Nanobody variants against ErpA

The target is the iron-sulfur cluster insertion protein ErpA from Francisella tularensis subsp. tularensis.

Target sequence: MSEVVQSVDPINFTEAASLKVKELIEEEGDNSLSLRVYITGGGCSGFQYAFAFDNEVKEDDMVITKNGVRLLVDSMSFQYLVGADVDYKDDVEGAYFVIRNPNAKTTCGCGSSFSV

Starting nanobody, numbered sequentially along the chain: QVQLQESGGGLVQAGGSLRLSCTTSGFSIRLNALSWFRQAPGEEREFVGAIDVLYDRIDYADSVKGRFTISRDNAKNTFYLQMNSLKTEDTAVYYCAAGKVHLAYEGRTEEYEYWGQGTQVTVSS

Co-folded model of the target and the binder:
Amino acid sequence: MSEVVQSVDPINFTEAASLKVKELIEEEGDNSLSLRVYITGGGCSGFQYAFAFDNEVKEDDMVITKNGVRLLVDSMSFQYLVGADVDYKDDVEGAYFVIRNPNAKTTCGCGSSFSV
Amino acid sequence: QVQLQESGGGLVQAGGSLRLSCTTSGFSIRLNALSWFRQAPGEEREFVGAIDVLYDRIDYADSVKGRFTISRDNAKNTFYLQMNSLKTEDTAVYYCAAGKVHLAYEGRTEEYEYWGQGTQVTVSS
């Protein structure tokens, strides 16, 4: 009864993102790694997303598994990510992970900051 | 093994521009912050700006906002510092560094595990 997550994932860890995480972890050679997504301050709208690879799964992390890899979200950040997609973009402008959050309101022109 | 190599330093007149390059090799996905620091004679290393290689995020020190721009060329494993409207107080040795991201630009050198050898930038009046 420790699991509070329903069968529907509250965050969409996309096929593209999970396969890219799998590729990166395999290239690194360390299967203990997970992708962590979290919120930091400092954007023009007050919040920014960030990613890191992390060896540790904390007791209060939300863990979402897809294609054999884990997406971790800490309890503080989770409330800002419900309903969002964690995706991966690879085009001529660059290759990086992206957050698409249909419930977030963007208040500046940079596109990387949000408010609720 | 992670290696960082700066280039592009030199002598420039105040008001001028200069672009620094940092070439990276042997990069680990655990190291997802790339940054520029600078050190003037007799001073501690000062944060200039950082880029998050996993998420499209760039942070700058207040002293350089609007004048300096960080960018990346993934095909060349290189990131850049474009410095415009240079001032004599920008004179320093500029370092690139790699580390783990928790930065909104905190200026904490201990967050960066790998450092380049530095490149001298001299701004004359």

All structures and effects on binding here are computed, not measured, and reflect how a structure prediction model judges the interface.

1. Problem: What happens when Leu54 in the nanobody's CDR2 changes to Thr? Solution: Predicted affinity falls sharply. In the parent, here the starting design, Leu54 rests against the target's Phe51, Phe53 and Phe97, and its backbone hydrogen-bonds to that of Phe97. The mutant cannot be placed reliably on ErpA, perhaps because a short, polar side chain suits this aromatic patch poorly. Leu54 stays.

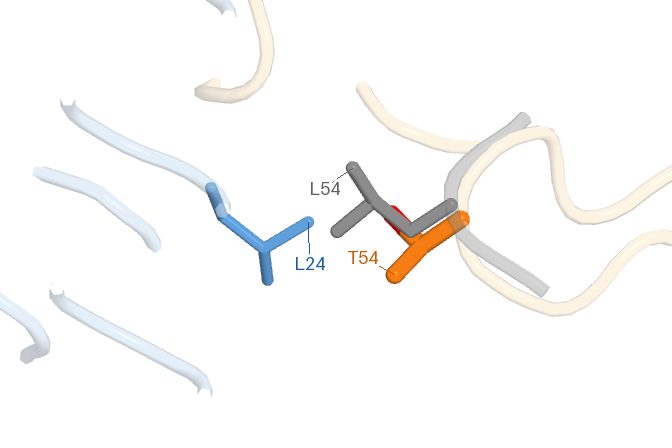
Leu54 to Thr, with the parent overlaid on the mutant's pose, the old side chain gray, the new one orange and target Leu24 blue. In every panel, a dashed line is a polar contact in that particular model; a bond that most other predictions lack is treated as absent in the text.

2. Problem: How does the neighboring change, Tyr55 to Thr, fare? Solution: It is predicted to be harmless but no help, so the parent stays. Tyr55 lies against the target's Tyr49, Phe51, Phe97 and Val98, whereas Thr reaches only Phe51. New packing elsewhere may compensate, with binder Asn32 meeting target Ala52 and binder Val101 meeting Ala50 and Phe51.

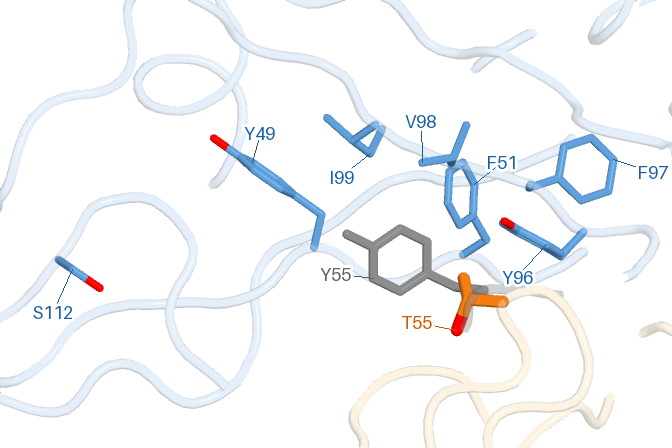
Tyr55 to Thr, with target Tyr49, Phe51, Phe97 and Val98.

3. Problem: What if Ile29 to Met and Arg30 to Ser, in CDR1, accompany Tyr55 to Leu? Solution: This mutant is expected to be a far weaker binder and is dropped. In the parent, Ile29 nestles among the target's Leu24, Glu28, Leu33 and Phe53, while Arg30 forms salt bridges with Glu28 and Asp30. The mutant has no dependable pose, and no single change can be blamed.

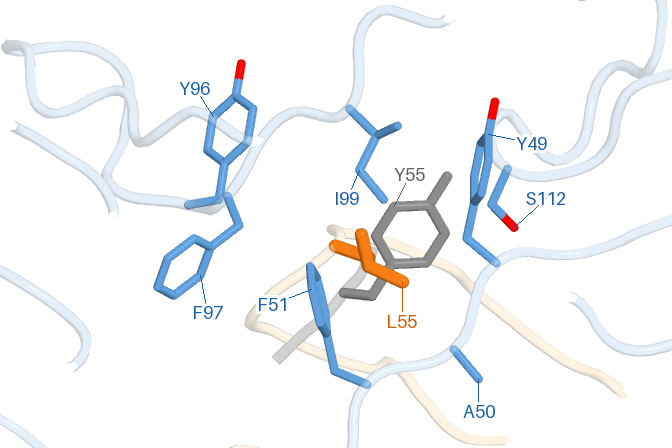
Tyr55 to Leu, with target Tyr49, Phe51 and Phe97.

4. Problem: What comes of combining Ile29 to Phe, Arg30 to Ser and Tyr55 to Thr? Solution: Predicted affinity decreases greatly, and the parent stays. Again it is unclear how the mutant would dock. Since Thr55 alone is tolerated, the CDR1 changes are the likelier cause: they put a bulky ring in a hydrophobic site and remove a positive charge facing acidic target residues.

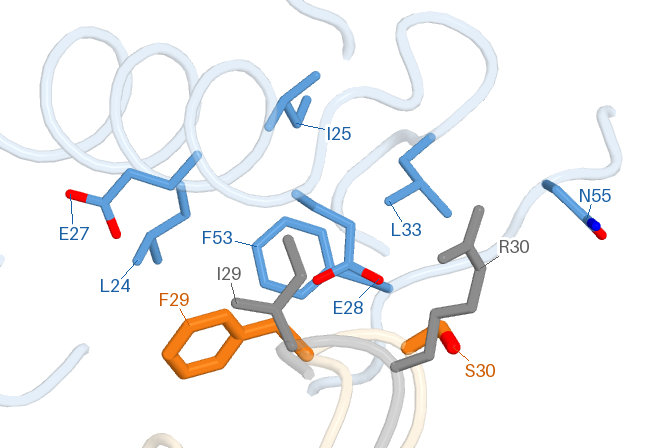
Ile29 to Phe and Arg30 to Ser, with target Leu24, Glu28, Leu33 and Phe53.

5. Problem: What is the effect of Asp56 to Asn in CDR2, with Lys100 to Arg and Ala104 to Glu in CDR3? Solution: Predicted affinity rises slightly, and this mutant becomes the parent. Lys100 has no lasting partner, but Arg forms a salt bridge with target Asp54 and a hydrogen bond to the Phe53 backbone. Ala104 only grazes target Gly41, while Glu hydrogen-bonds to Thr40. Asn56 lies against target Tyr96, as Asp does. The new polar contacts may explain the gain, though no change is tested alone.

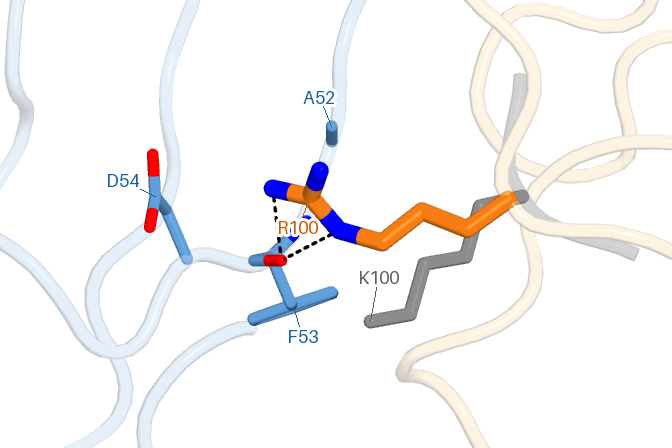
Lys100 to Arg, with target Ala52, Phe53 and Asp54.

6. Problem: What does Ile29 to Met do by itself? Solution: The mutant is predicted to bind more weakly, so Ile29 stays. Met still touches the target's Leu24 and Phe53, but gives up Leu33 along with the packing and backbone hydrogen bond at Glu28. A flexible, unbranched chain seems to fit this site beside the target's helix less well than branched Ile.

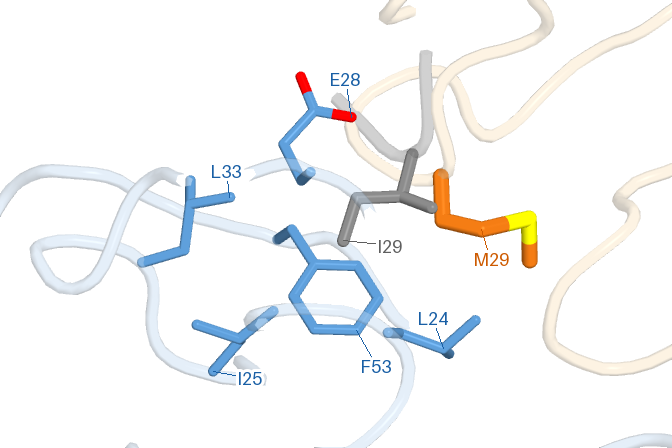
Ile29 to Met, with target Leu24, Glu28, Leu33 and Phe53.

7. Problem: How does the binder respond to Arg100 to Tyr? Solution: Predicted affinity decreases slightly, and Arg100 is kept. Tyr leans on target Ala52 and hydrogen-bonds to Asp54, but the salt bridge and the bond to the Phe53 backbone disappear. This suggests a modest advantage for a positive charge next to the target's Asp54.

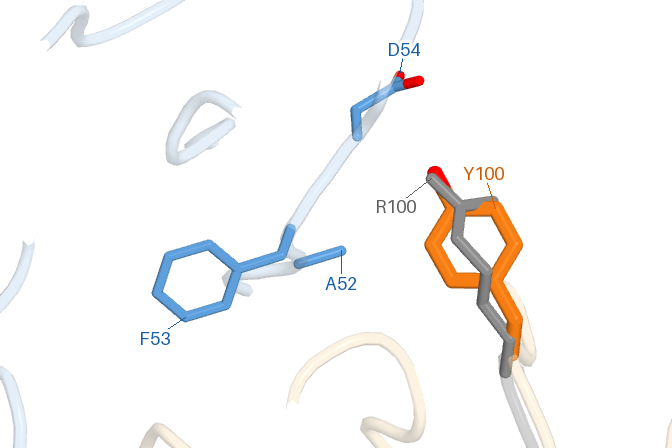
Arg100 to Tyr, with target Ala52, Phe53 and Asp54.

8. Problem: What about Ile29 to Phe alone? Solution: The change is predicted to be harmful and is not kept. Phe touches the same target residues as Ile and adds Ile25, yet the backbone hydrogen bond to Glu28 is lost. The larger ring may displace the CDR1 backbone, so touching more of the target need not mean a better fit.

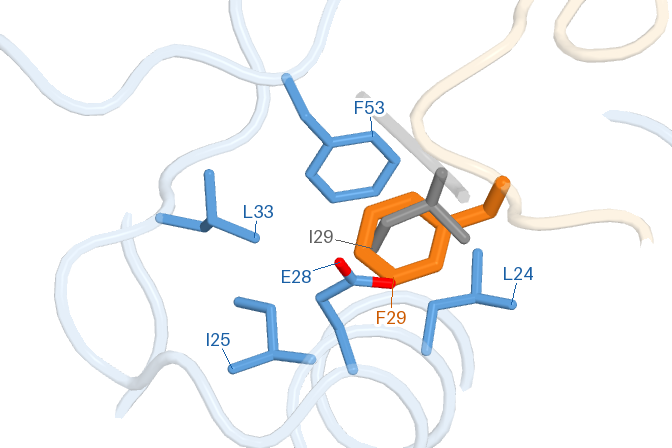
Ile29 to Phe, with target Leu24, Ile25, Glu28, Leu33 and Phe53.

9. Problem: What follows from Tyr55 to Ile? Solution: This mutant is expected to be a stronger binder and becomes the parent. Before the change, Tyr55 spreads over the target's Tyr49, Phe51, Phe97, Val98, Ile99 and Ser112 and hydrogen-bonds to the Gly111 backbone. Ile keeps just Tyr49 and Phe51. Binder Arg57 gains a hydrogen bond to target Gln48, while Leu54 loses its packing against Phe97. These contacts do not readily explain the gain.

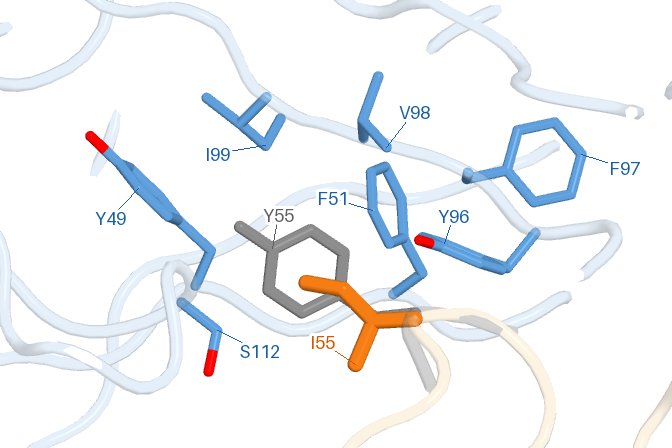
Tyr55 to Ile, with target Tyr49, Phe51, Phe97, Val98, Ile99 and Ser112.

10. Problem: How does Ile29 to Ala compare with the parent? Solution: Predicted affinity falls, so Ile29 remains. Ala reaches only target Leu24, and the binder's adjacent Arg30 loses its salt bridge to Asp30 and its contact with Leu33. With Met, Phe and Ala all unfavorable, the site appears to select for shape as well as hydrophobicity.

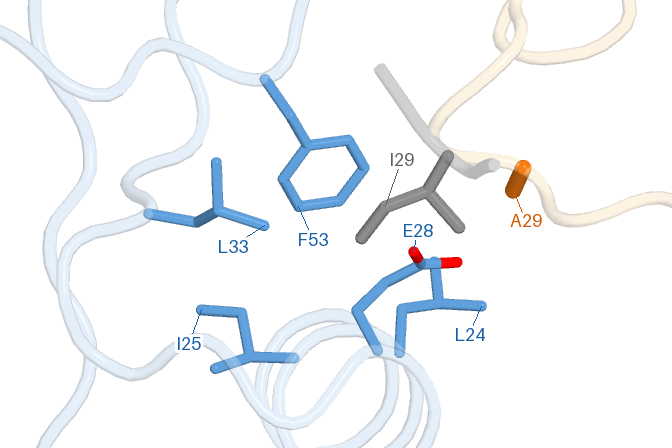
Ile29 to Ala, with target Leu24, Ile25, Glu28, Leu33 and Phe53.

11. Problem: What happens with Ile55 to Met? Solution: Predicted affinity increases, making this mutant the parent. Met meets the same target rings as Ile, Tyr49 and Phe51. Nearby, binder Leu54 regains its packing with target Phe97, and Arg57 adds a hydrogen bond to the Tyr49 backbone. The flexibility of Met may let its CDR2 neighbors settle better.

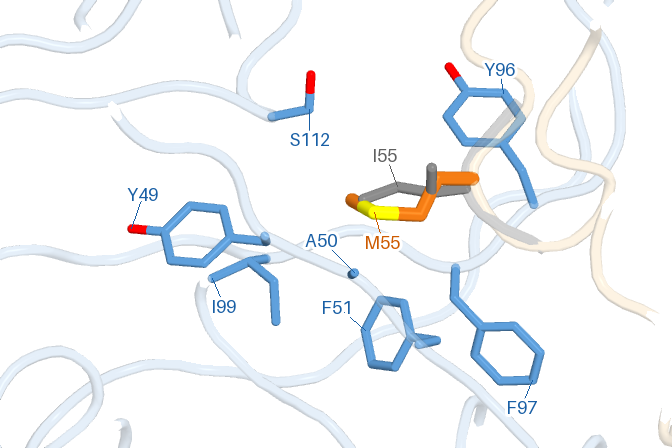
Ile55 to Met, with target Tyr49, Phe51 and Phe97.

12. Problem: Where does Met55 to Thr leave the design? Solution: Predicted affinity is about the same, and Met55 stays. Thr touches only target Phe51. Binder Arg30 loses its salt bridges and Arg57 its bond to the Tyr49 backbone, while Asn56 gains a hydrogen bond to the backbone of target Ala95. Why the losses cost so little is not evident from the contacts.

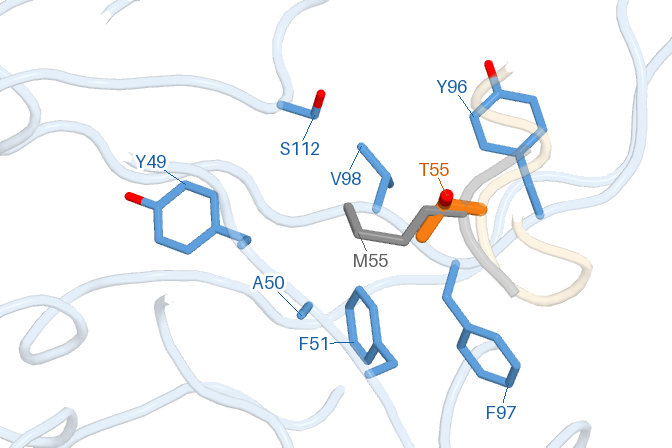
Met55 to Thr, with target Tyr49, Phe51 and Tyr96.

13. Problem: What results from Ser28 to Tyr, Arg57 to Leu and Arg100 to Asn, one change in each CDR? Solution: Predicted affinity probably falls, and the parent is retained. Ser28 hydrogen-bonds to target Glu28, which Tyr merely brushes. Leu57 rests on target Ser112 but cannot replace the hydrogen bonds from Arg to Gln48 and the Tyr49 backbone, and Asn100 finds no stable partner. Lost polar contacts are a plausible cause, though their effects cannot be separated.

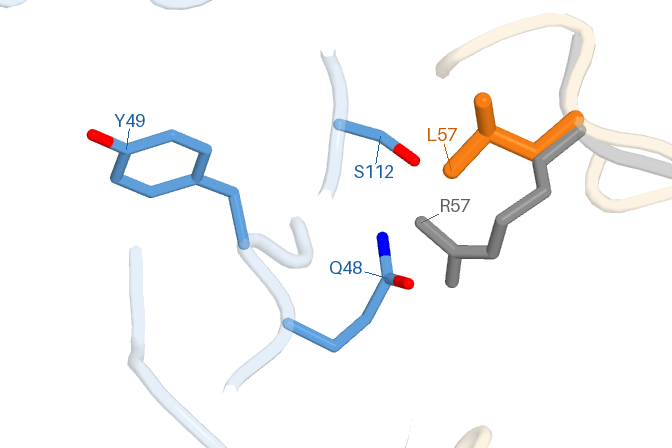
Arg57 to Leu, with target Gln48, Tyr49 and Ser112.

14. Problem: How do Leu54 to Val, Arg100 to Ile and Glu104 to Asn act together? Solution: The mutant is predicted to bind much more weakly and is set aside. Val54 loses target Phe53 and the backbone bond with Phe97. Ile100 only skims target Ala52, and Asn104 lacks the hydrogen bonds that Glu makes to Thr40 and the Gly41 backbone. Binder Arg30 also loses its salt bridges. Any of the changes could contribute.

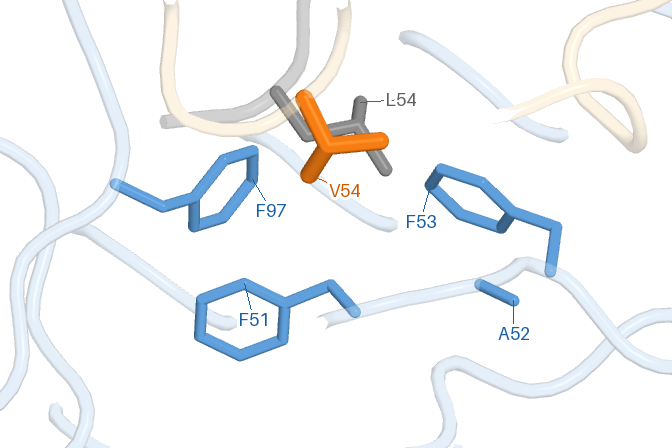
Leu54 to Val in the triple mutant, with target Phe51, Phe53 and Phe97.

15. Problem: What does Leu54 to Val do on its own? Solution: It is predicted to be very harmful, so Leu54 stays. Val keeps the target's Phe51 and Phe97, including the backbone bond, but no longer reaches Phe53. The binder's Arg30 salt bridges and the bond from Arg57 to the Tyr49 backbone also vanish. As Thr fares badly here too, the length of Leu seems necessary to span the aromatic patch.

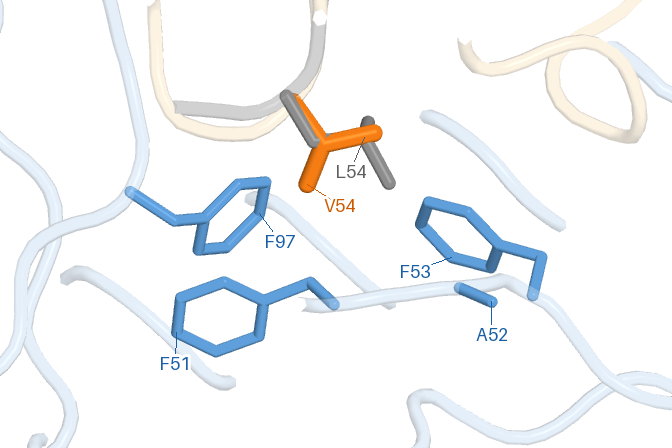
Leu54 to Val alone, with target Phe51, Phe53 and Phe97.

16. Problem: What if Arg30 to Val, Met55 to Ile and Arg100 to Ala are combined? Solution: The result is expected to be a weaker binder, and the parent stands. Val30 still touches target Leu33 but cannot form salt bridges with Glu28 and Asp30. Ile55 meets only Phe51, and Ala100 loses hold of the target's Phe53 and Asp54. Poorer charge pairing and looser packing may both play a part.

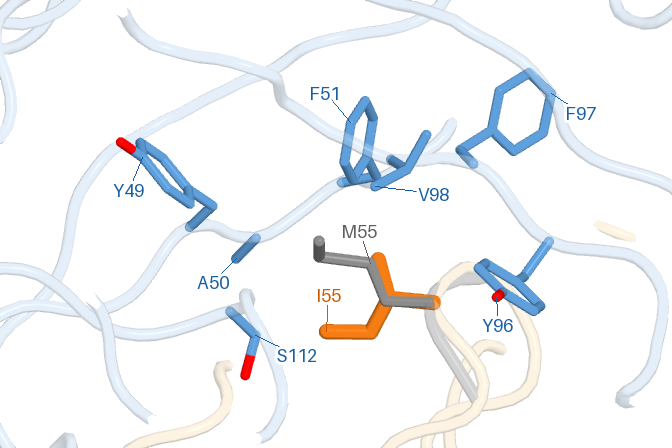
Met55 to Ile, with target Tyr49, Phe51 and Phe97.

17. Problem: What is the effect of Leu103 to Pro in CDR3? Solution: The mutant is predicted to bind more tightly, and the change is kept. Leu103 contacts target Ala50, whereas Pro sits against both Ala50 and Thr40 on the target's strands. Proline also restricts the backbone, which may hold CDR3 in a shape suited to this surface.

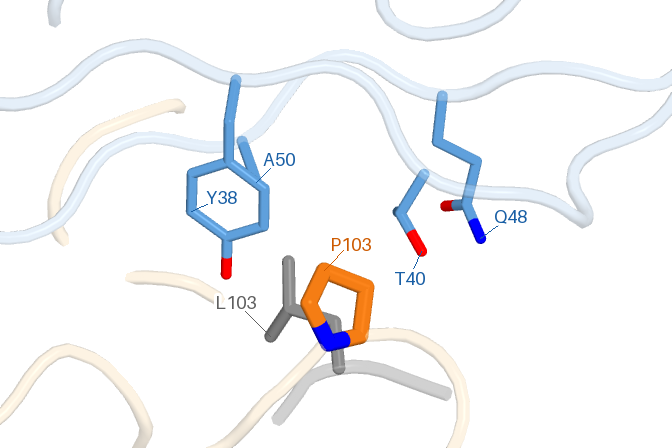
Leu103 to Pro, with target Tyr38, Thr40, Gln48 and Ala50.

Mutant 17 is the best design overall. It carries Tyr55 to Met, Asp56 to Asn, Lys100 to Arg, Leu103 to Pro and Ala104 to Glu. Its interface is modelled with confidence, and it is expected to be a far stronger binder than the starting nanobody.

Final sequence: QVQLQESGGGLVQAGGSLRLSCTTSGFSIRLNALSWFRQAPGEEREFVGAIDVLMNRIDYADSVKGRFTISRDNAKNTFYLQMNSLKTEDTAVYYCAAGRVHPEYEGRTEEYEYWGQGTQVTVSS

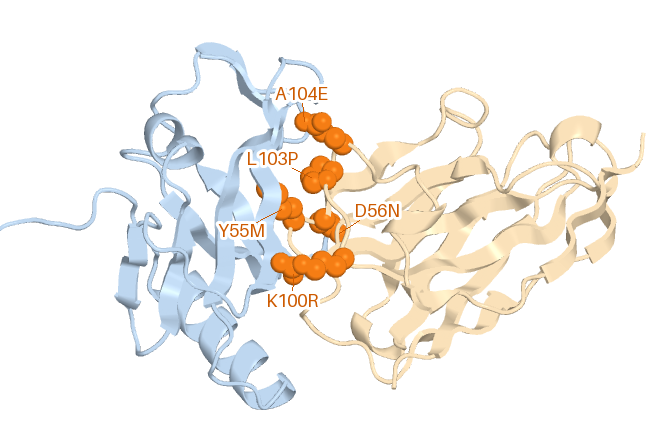
The final complex, with ErpA pale blue, the nanobody pale orange and the side chains that differ from the start as orange spheres.

Against ErpA, the predictions favor closely fitted hydrophobic anchors at binder positions 54 and 29. Leu54 spans the target's Phe51, Phe53 and Phe97, while Ile29 fills the site lined by Leu24, Ile25, Glu28, Leu33 and Phe53. Position 55, against target Tyr49 and Phe51, is more forgiving: Met is favored over Ile and Ile over Tyr, although Thr roughly matches its parent both times it is tried alone. In CDR3, Pro103 is favored against target Thr40 and Ala50.

Around these, the favored design places Arg30 near target Glu28 and Asp30 and Arg100 near target Asp54, with hydrogen bonds from Ser28, Arg57 and Glu104. Support for these polar residues is less direct, since it comes mostly from combined changes. The predictions argue most strongly against shortening Leu54, plainly against replacing Ile29 with Ala, Met or Phe, and more tentatively against exchanging the interface arginines for neutral residues.